A minibinder against FlgN from Planctomycetota

The binder covers a long, mostly helical surface of FlgN from Planctomycetota, where leucines, isoleucines and aromatic rings lie among charged side chains. It is a 64-residue minibinder that engages this surface through its first helix.

Target sequence: MDKKKKTEILSALALDYEILFNHTLEIKKVLLNDLSEGLLETIFEKRGLLLERMSLSIKYYNPINEFCNFTDSIRQDSEIDELLHKIKQKSNAITVLNEEIASLIKQHINNITSYLVKLREGKHYMDTIKMHYNITSSLIDMCG

Starting binder: MRLLRLWFRFQIQKLQSNAIFEIAYIRAFSSGGEAEELVEKVRRRFAEQVKEVREKEEEEMKKL

Folding the sequences together gives this model.
Amino acid sequence: MDKKKKTEILSALALDYEILFNHTLEIKKVLLNDLSEGLLETIFEKRGLLLERMSLSIKYYNPINEFCNFTDSIRQDSEIDELLHKIKQKSNAITVLNEEIASLIKQHINNITSYLVKLREGKHYMDTIKMHYNITSSLIDMCG
Amino acid sequence: MRLLRLWFRFQIQKLQSNAIFEIAYIRAFSSGGEAEELVEKVRRRFAEQVKEVREKEEEEMKKL
């Protein structure tokens, strides 16, 4: 039935938002501990793939054969409302984590930029090593 | 700068997550041409927001 299909899709979406939250938390942990740009990039890629799957789920949620002219107030359906509430709660939690992550990333960028300015004044530190790889973001790792 | 590129990718992913939720909400409570029109508005806004993020990214990368 139309409602049962909606419930199945929203339940899968709620699960996907849970996974998204966990990926977002993992990003925060990498930023707080031992920053690895490679690991961070891997997690961002997992988030991107998950978001693409979620976009496809929304496409299936409204297949052509479920398009009817009937417009109704399904907000009275407590099961659909509960699922949307769960999704919204997770989305809000992800938003909070996103703000913390944004602050942490800016902090790392500012620290690296400040360090590079000092190195530029004394010498071309980037050229000394001959191993040139995303210099601004890797200087802390290089000096261990 | 790799970390700065990841920052802008993060911003785009955040916009995408919000757009997905908005579309899910519309399709839970609407159907037919009305729902399709609302979904198209969300997609258009998302595309505009992504364009703004990419323009900001280009601007910031020139500073480096």

The helix begins near target Glu37 and Ile109, passes Phe44 and Leu51, and ends near Tyr61 and Leu84. The structures are predictions, and every outcome is computed from them, not measured. Mutations are always in the binder, and each variant is compared with the reference, the best design so far.

1. In p.Gln16Lys + p.Tyr25His, the original glutamine lies against target Leu51, while the tyrosine has no stable partner. The variant is level with the reference by the score and is set aside. Lys16 keeps the leucine contact and pairs with target Glu52, but binder Ile20 loses target Ile58, so gain and loss may cancel.

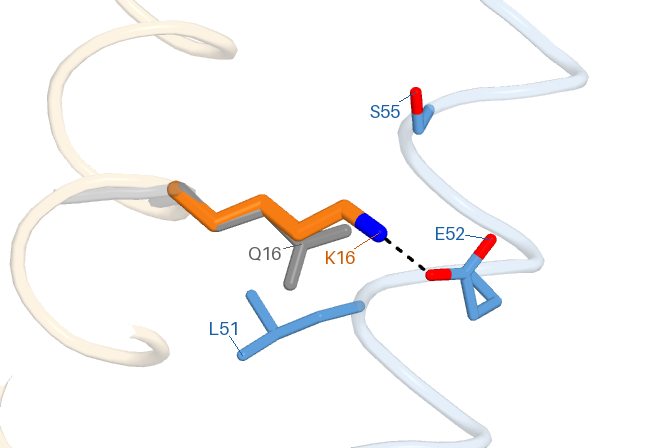
Mutation p.Gln16Lys, with the old side chain gray, the new one orange, and target Leu51, Glu52 and Ser55 blue. Dashes in these pictures mark polar contacts in a single prediction; some don't hold up in repeat predictions, and the text doesn't count them.

2. The pair p.Arg2His + p.Ser31Leu replaces an arginine that contacts target Glu37 and forms a salt bridge with Glu41, and a loop serine that grazes target Phe70 and Thr71. Performance in silico is essentially unchanged, and the reference stands. Leu31 rests on Phe70, perhaps compensating for His2, which finds no lasting partner.

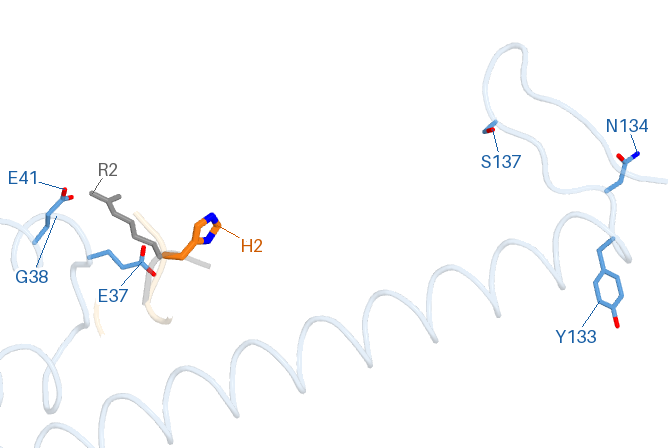
Mutation p.Arg2His near target Glu37, Gly38 and Glu41.

3. Mutation p.Asn18Asp puts a charge at a position without steady target contact. The result is a tie, and the asparagine stays. Asp18 only brushes target Thr95 and is probably too peripheral to matter.

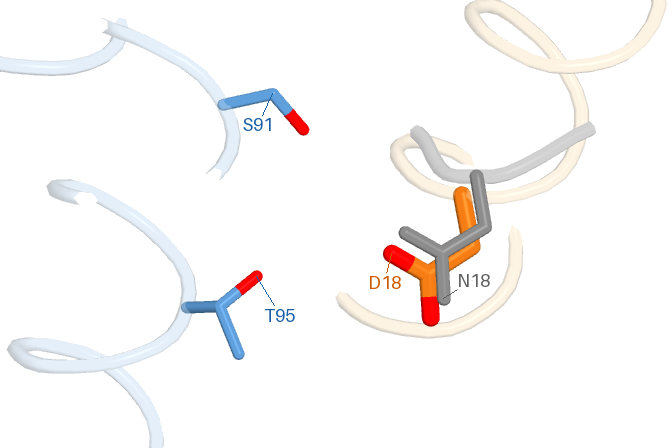
Mutation p.Asn18Asp beside target Ser91 and Thr95.

4. Two arginines change in p.Arg2Tyr + p.Arg27Lys. The first engages target Glu37 and Glu41; the second hydrogen-bonds to the target's Ile58 backbone and touches Tyr61 and Asn62. The variant matches the reference and is not kept. Tyr2 bonds to the backbone of both glutamates, and Lys27 to that of Ile58 and Tyr61, possibly offsetting the lost salt bridge and looser packing early in the helix.

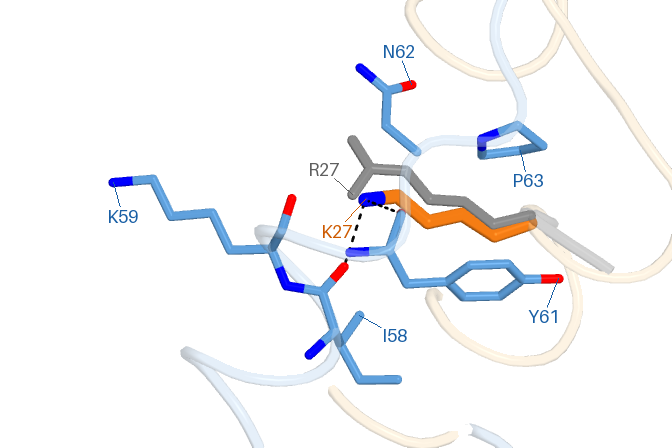
Mutation p.Arg27Lys with target Ile58, Tyr61, Asn62 and Pro63.

5. In p.Ala24Phe, the original alanine scarcely reaches target Leu13, Ile58 and Tyr61. This variant is far superior by the score and becomes the reference. Phe24 nestles among target Leu10, Leu13, Ile58, Leu84 and Ile87. The ring likely fills a hydrophobic pocket that a methyl group leaves mostly empty, burying enough nonpolar surface to outweigh contacts lost elsewhere.

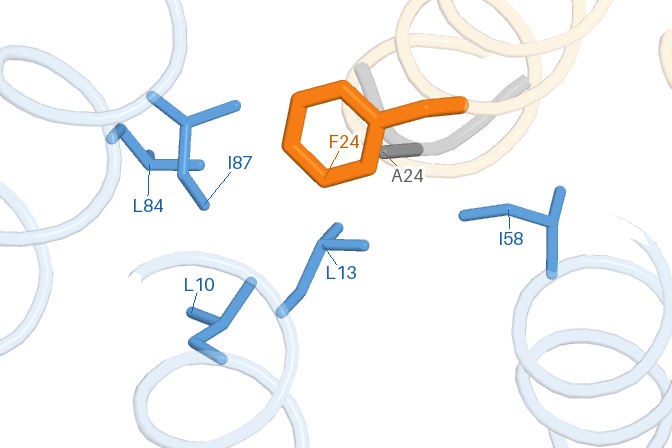
Mutation p.Ala24Phe among target Leu10, Leu13, Ile58, Leu84 and Ile87.

6. Variant p.Arg9Trp + p.Ala28Thr alters an arginine that lies on target Phe44 and pairs with Glu45, and an alanine that skims target Phe70. It outperforms the reference in silico, and both mutations are carried forward. Trp9 lies against Phe44 and Glu45, while Thr28 meets Phe70 and hydrogen-bonds to target Tyr61. The broad indole, the new bond or both could be responsible.

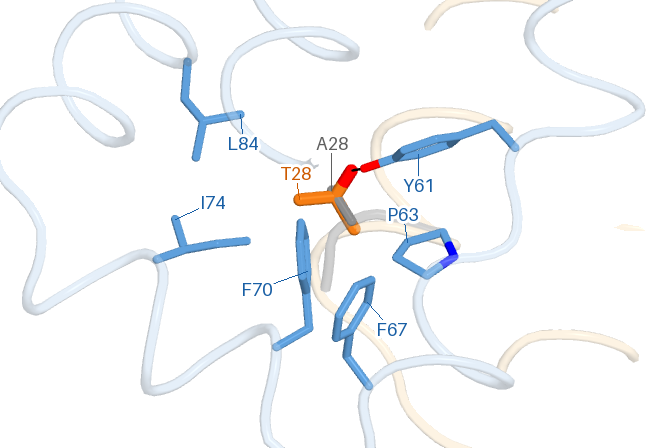
Mutation p.Ala28Thr near target Tyr61, Phe70 and Leu84.

7. In p.Ser17Val + p.Ser30Val, both serines start with glancing contacts, the first with target Leu20, Leu51, Ile94 and Asn98, the second with Ile64. The score hardly moves, so the reference remains. Val17 settles on Leu51 and Val30 grazes target Asn65, apparently adding little useful burial.

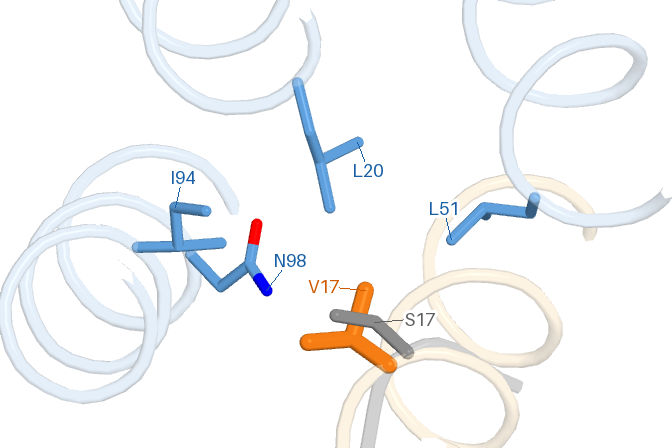
Mutation p.Ser17Val with target Leu20, Leu51, Ile94 and Asn98.

8. The pair p.Arg27Tyr + p.Arg43Glu replaces the arginine at target Ile58 and Tyr61, and a second-helix arginine with no regular target contact. Neither superior nor inferior by the score, it is dropped. Tyr27 lies against both residues without the backbone hydrogen bond, seemingly an even trade, and Glu43 merely skims target Lys59.

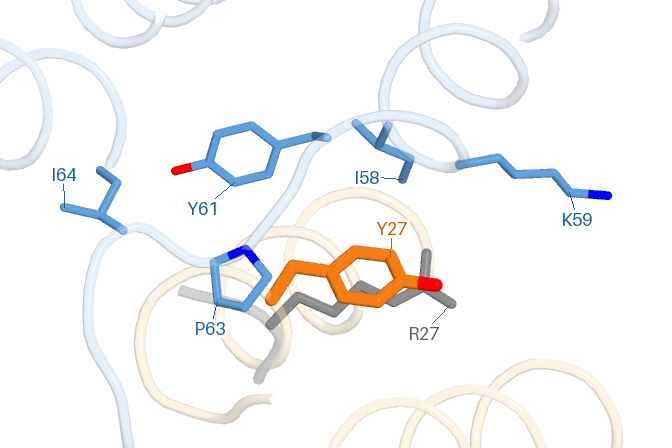
Mutation p.Arg27Tyr beside target Ile58, Lys59 and Tyr61.

9. With p.Trp9Phe + p.Phe21Ile, the outgoing tryptophan covers target Phe44 and Glu45, and the outgoing phenylalanine covers Ile87, Lys88 and Ser91. The variant underperforms in silico and is discarded. Phe9 retains only Phe44; Ile21 keeps Ser91 and reaches target Tyr17 but leaves Ile87 and Lys88. The smaller side chains probably cover less surface, though their effects cannot be separated.

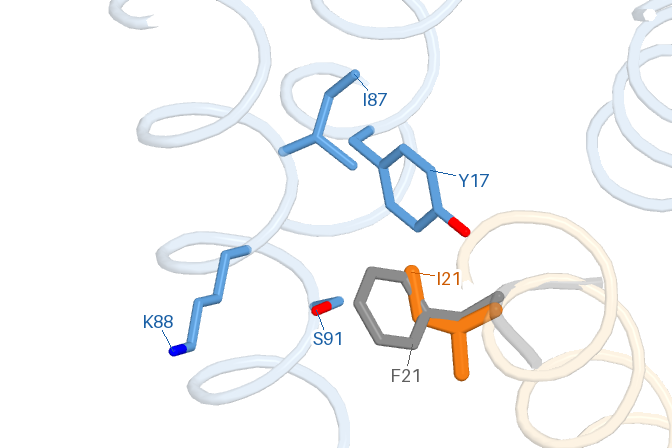
Mutation p.Phe21Ile among target Tyr17, Ile87, Lys88 and Ser91.

10. Variant p.Phe10His + p.Phe21Tyr changes one ring surrounded by target Phe44, Arg47, Asn98, Ile101, Ala102 and Ile105, and another on Ile87, Lys88 and Ser91. Superior by the score, it becomes the reference. His10 preserves most of the packing and hydrogen-bonds to Arg47 and the Asn98 backbone, while Tyr21 keeps its predecessor's partners. Satisfying polar groups in an otherwise oily site plausibly helps, but neither mutation is tested alone.

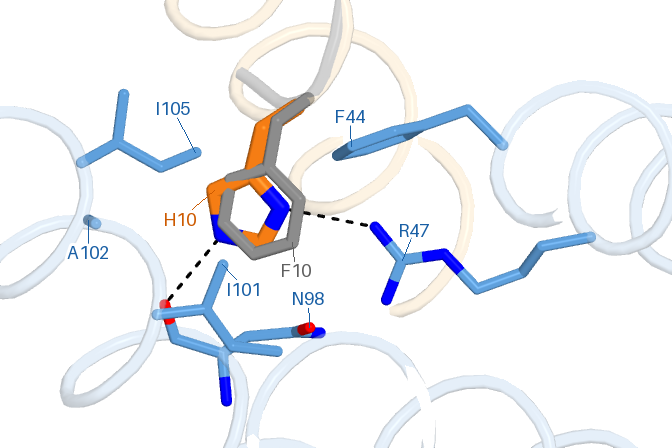
Mutation p.Phe10His with target Phe44, Arg47, Asn98 and Ile101.

11. Mutation p.Gln13Phe replaces a glutamine that touches target Leu51 and hydrogen-bonds to Arg47 and the Phe44 backbone. In silico it underperforms by a wide margin, and the glutamine stays. The binder adopts a different pose, with Phe13 against target Ile27 and the residues that previously surrounded binder His10. A bulky ring unable to make the amide's bonds probably cannot support the original arrangement.

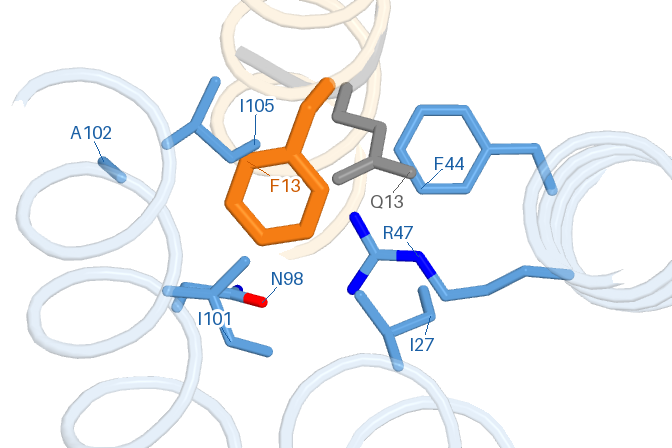
Mutation p.Gln13Phe, with the old binder laid onto the new pose, near target Ile27, Phe44, Arg47 and Ile101.

12. In p.Ser17Ala + p.Gly32Asn, the serine lightly touches target Leu20, Leu51, Ile94 and Asn98, and the glycine has no steady partner. The variant ties with the reference, which is retained. Ala17 just reaches Leu51 and Asn32 brushes target Glu66, suggesting that neither position bears much load.

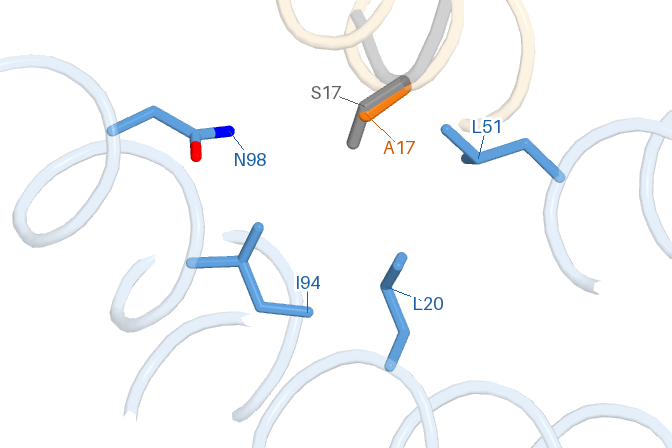
Mutation p.Ser17Ala near target Leu20, Leu51, Ile94 and Asn98.

13. Before p.Arg2Asn + p.Thr28Ser, the arginine forms salt bridges with target Glu37 and Glu41, and the threonine bonds to target Tyr61 while touching Phe70 and Leu84. The designs are comparable in silico, so the reference holds. Asn2 hydrogen-bonds to Glu37, and Ser28 keeps only the Tyr61 bond. Binder Phe29 picks up Leu84, perhaps making up for the missing methyl group.

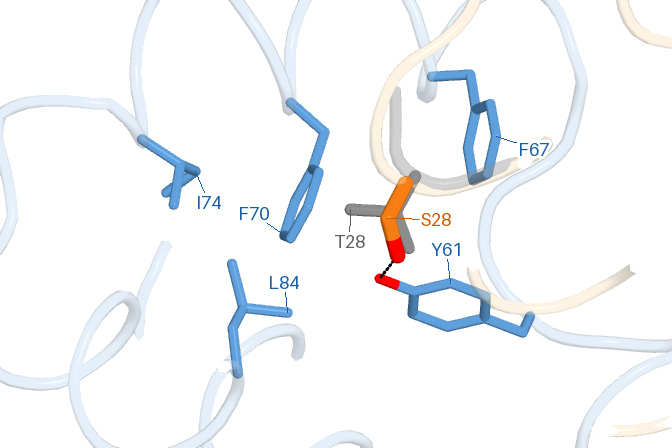
Mutation p.Thr28Ser beside target Tyr61, Phe70 and Leu84.

14. Mutation p.Ser30Tyr enlarges a loop residue that has no persistent target contact. It is on a par with the reference and is not adopted. Tyr30 bonds to target Asn65 through its own backbone, so the ring itself seems to add little.

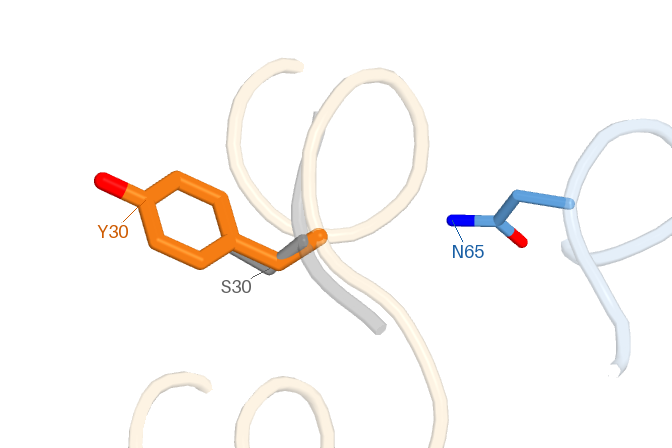
Mutation p.Ser30Tyr with target Asn65.

15. On its own, p.Arg27Lys replaces an arginine that bonds to the target's Ile58 backbone and rests on Tyr61 and Pro63. The score is about the same, and arginine remains. Lys27 bonds to the backbone of target Ile58, Lys59 and Tyr61 but leaves Pro63. Such bonds may yield little because they displace bonds to water.

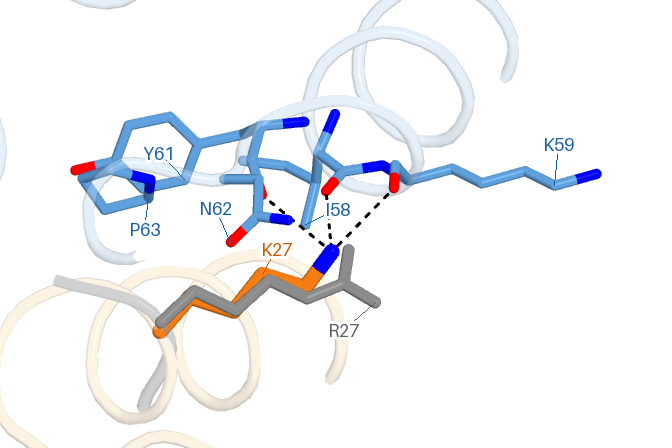
Mutation p.Arg27Lys near target Ile58, Lys59, Tyr61 and Pro63.

16. In p.Leu4Phe + p.Ser30Met, the leucine grazes target Ile109 and the serine lacks a partner. The variant performs like the reference in silico and is not kept. Phe4 leans on Ile109, Met30 remains unengaged, and binder Thr28 loses target Phe70 as binder Phe29 gains Leu84, changes that appear to balance.

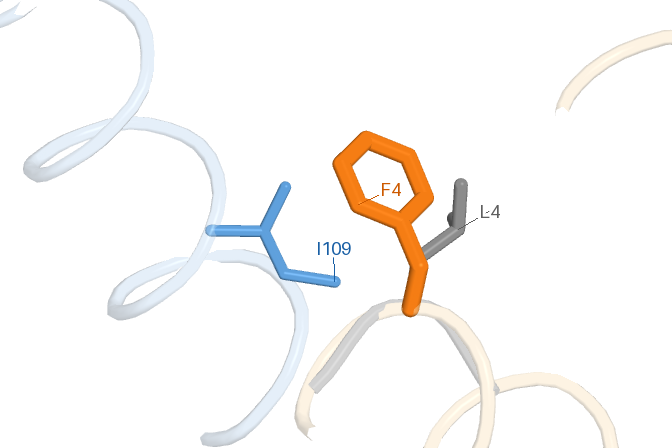
Mutation p.Leu4Phe beside target Ile109.

The best design is variant 10, which carries p.Arg9Trp + p.Phe10His + p.Phe21Tyr + p.Ala24Phe + p.Ala28Thr. It is far superior to the start by the score, and its interface is predicted with confidence.

Final binder: MRLLRLWFWHQIQKLQSNAIYEIFYIRTFSSGGEAEELVEKVRRRFAEQVKEVREKEEEEMKKL

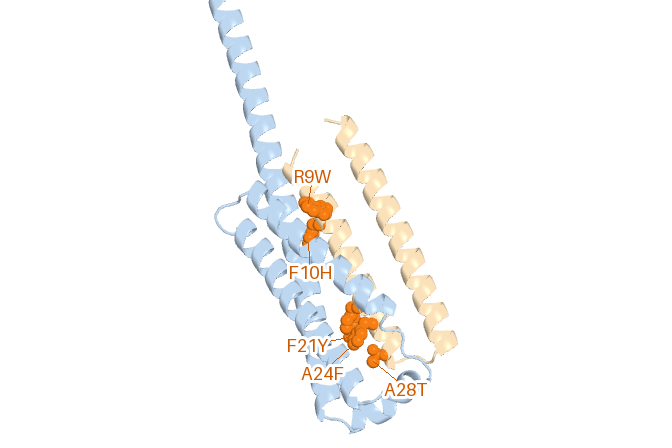
The final complex, with the target pale blue, the binder pale orange and side chains that differ from the start as orange spheres.

Against this target, the predictions favor a helix combining aromatic packing with well-placed hydrogen bonds. The clearest preferences are for binder Phe24, in the target's leucine and isoleucine pocket, and Gln13, bonded to target Arg47 and the Phe44 backbone. Paired mutations also support tryptophan at binder position 9, histidine at 10, an aromatic ring at 21 and a small hydroxyl-bearing residue at 28. Binder Leu3, Leu6, Trp7, Ile20 and Ile23 supply further modelled packing, and Lys14 pairs with target Glu99, although none of these is varied.

Binder positions 2, 17, 27 and 30 tolerate several side chains without predicted gain. The predictions disfavor shrinking positions 9 and 21 together and, above all, replacing the polar amide at position 13 with a nonpolar ring.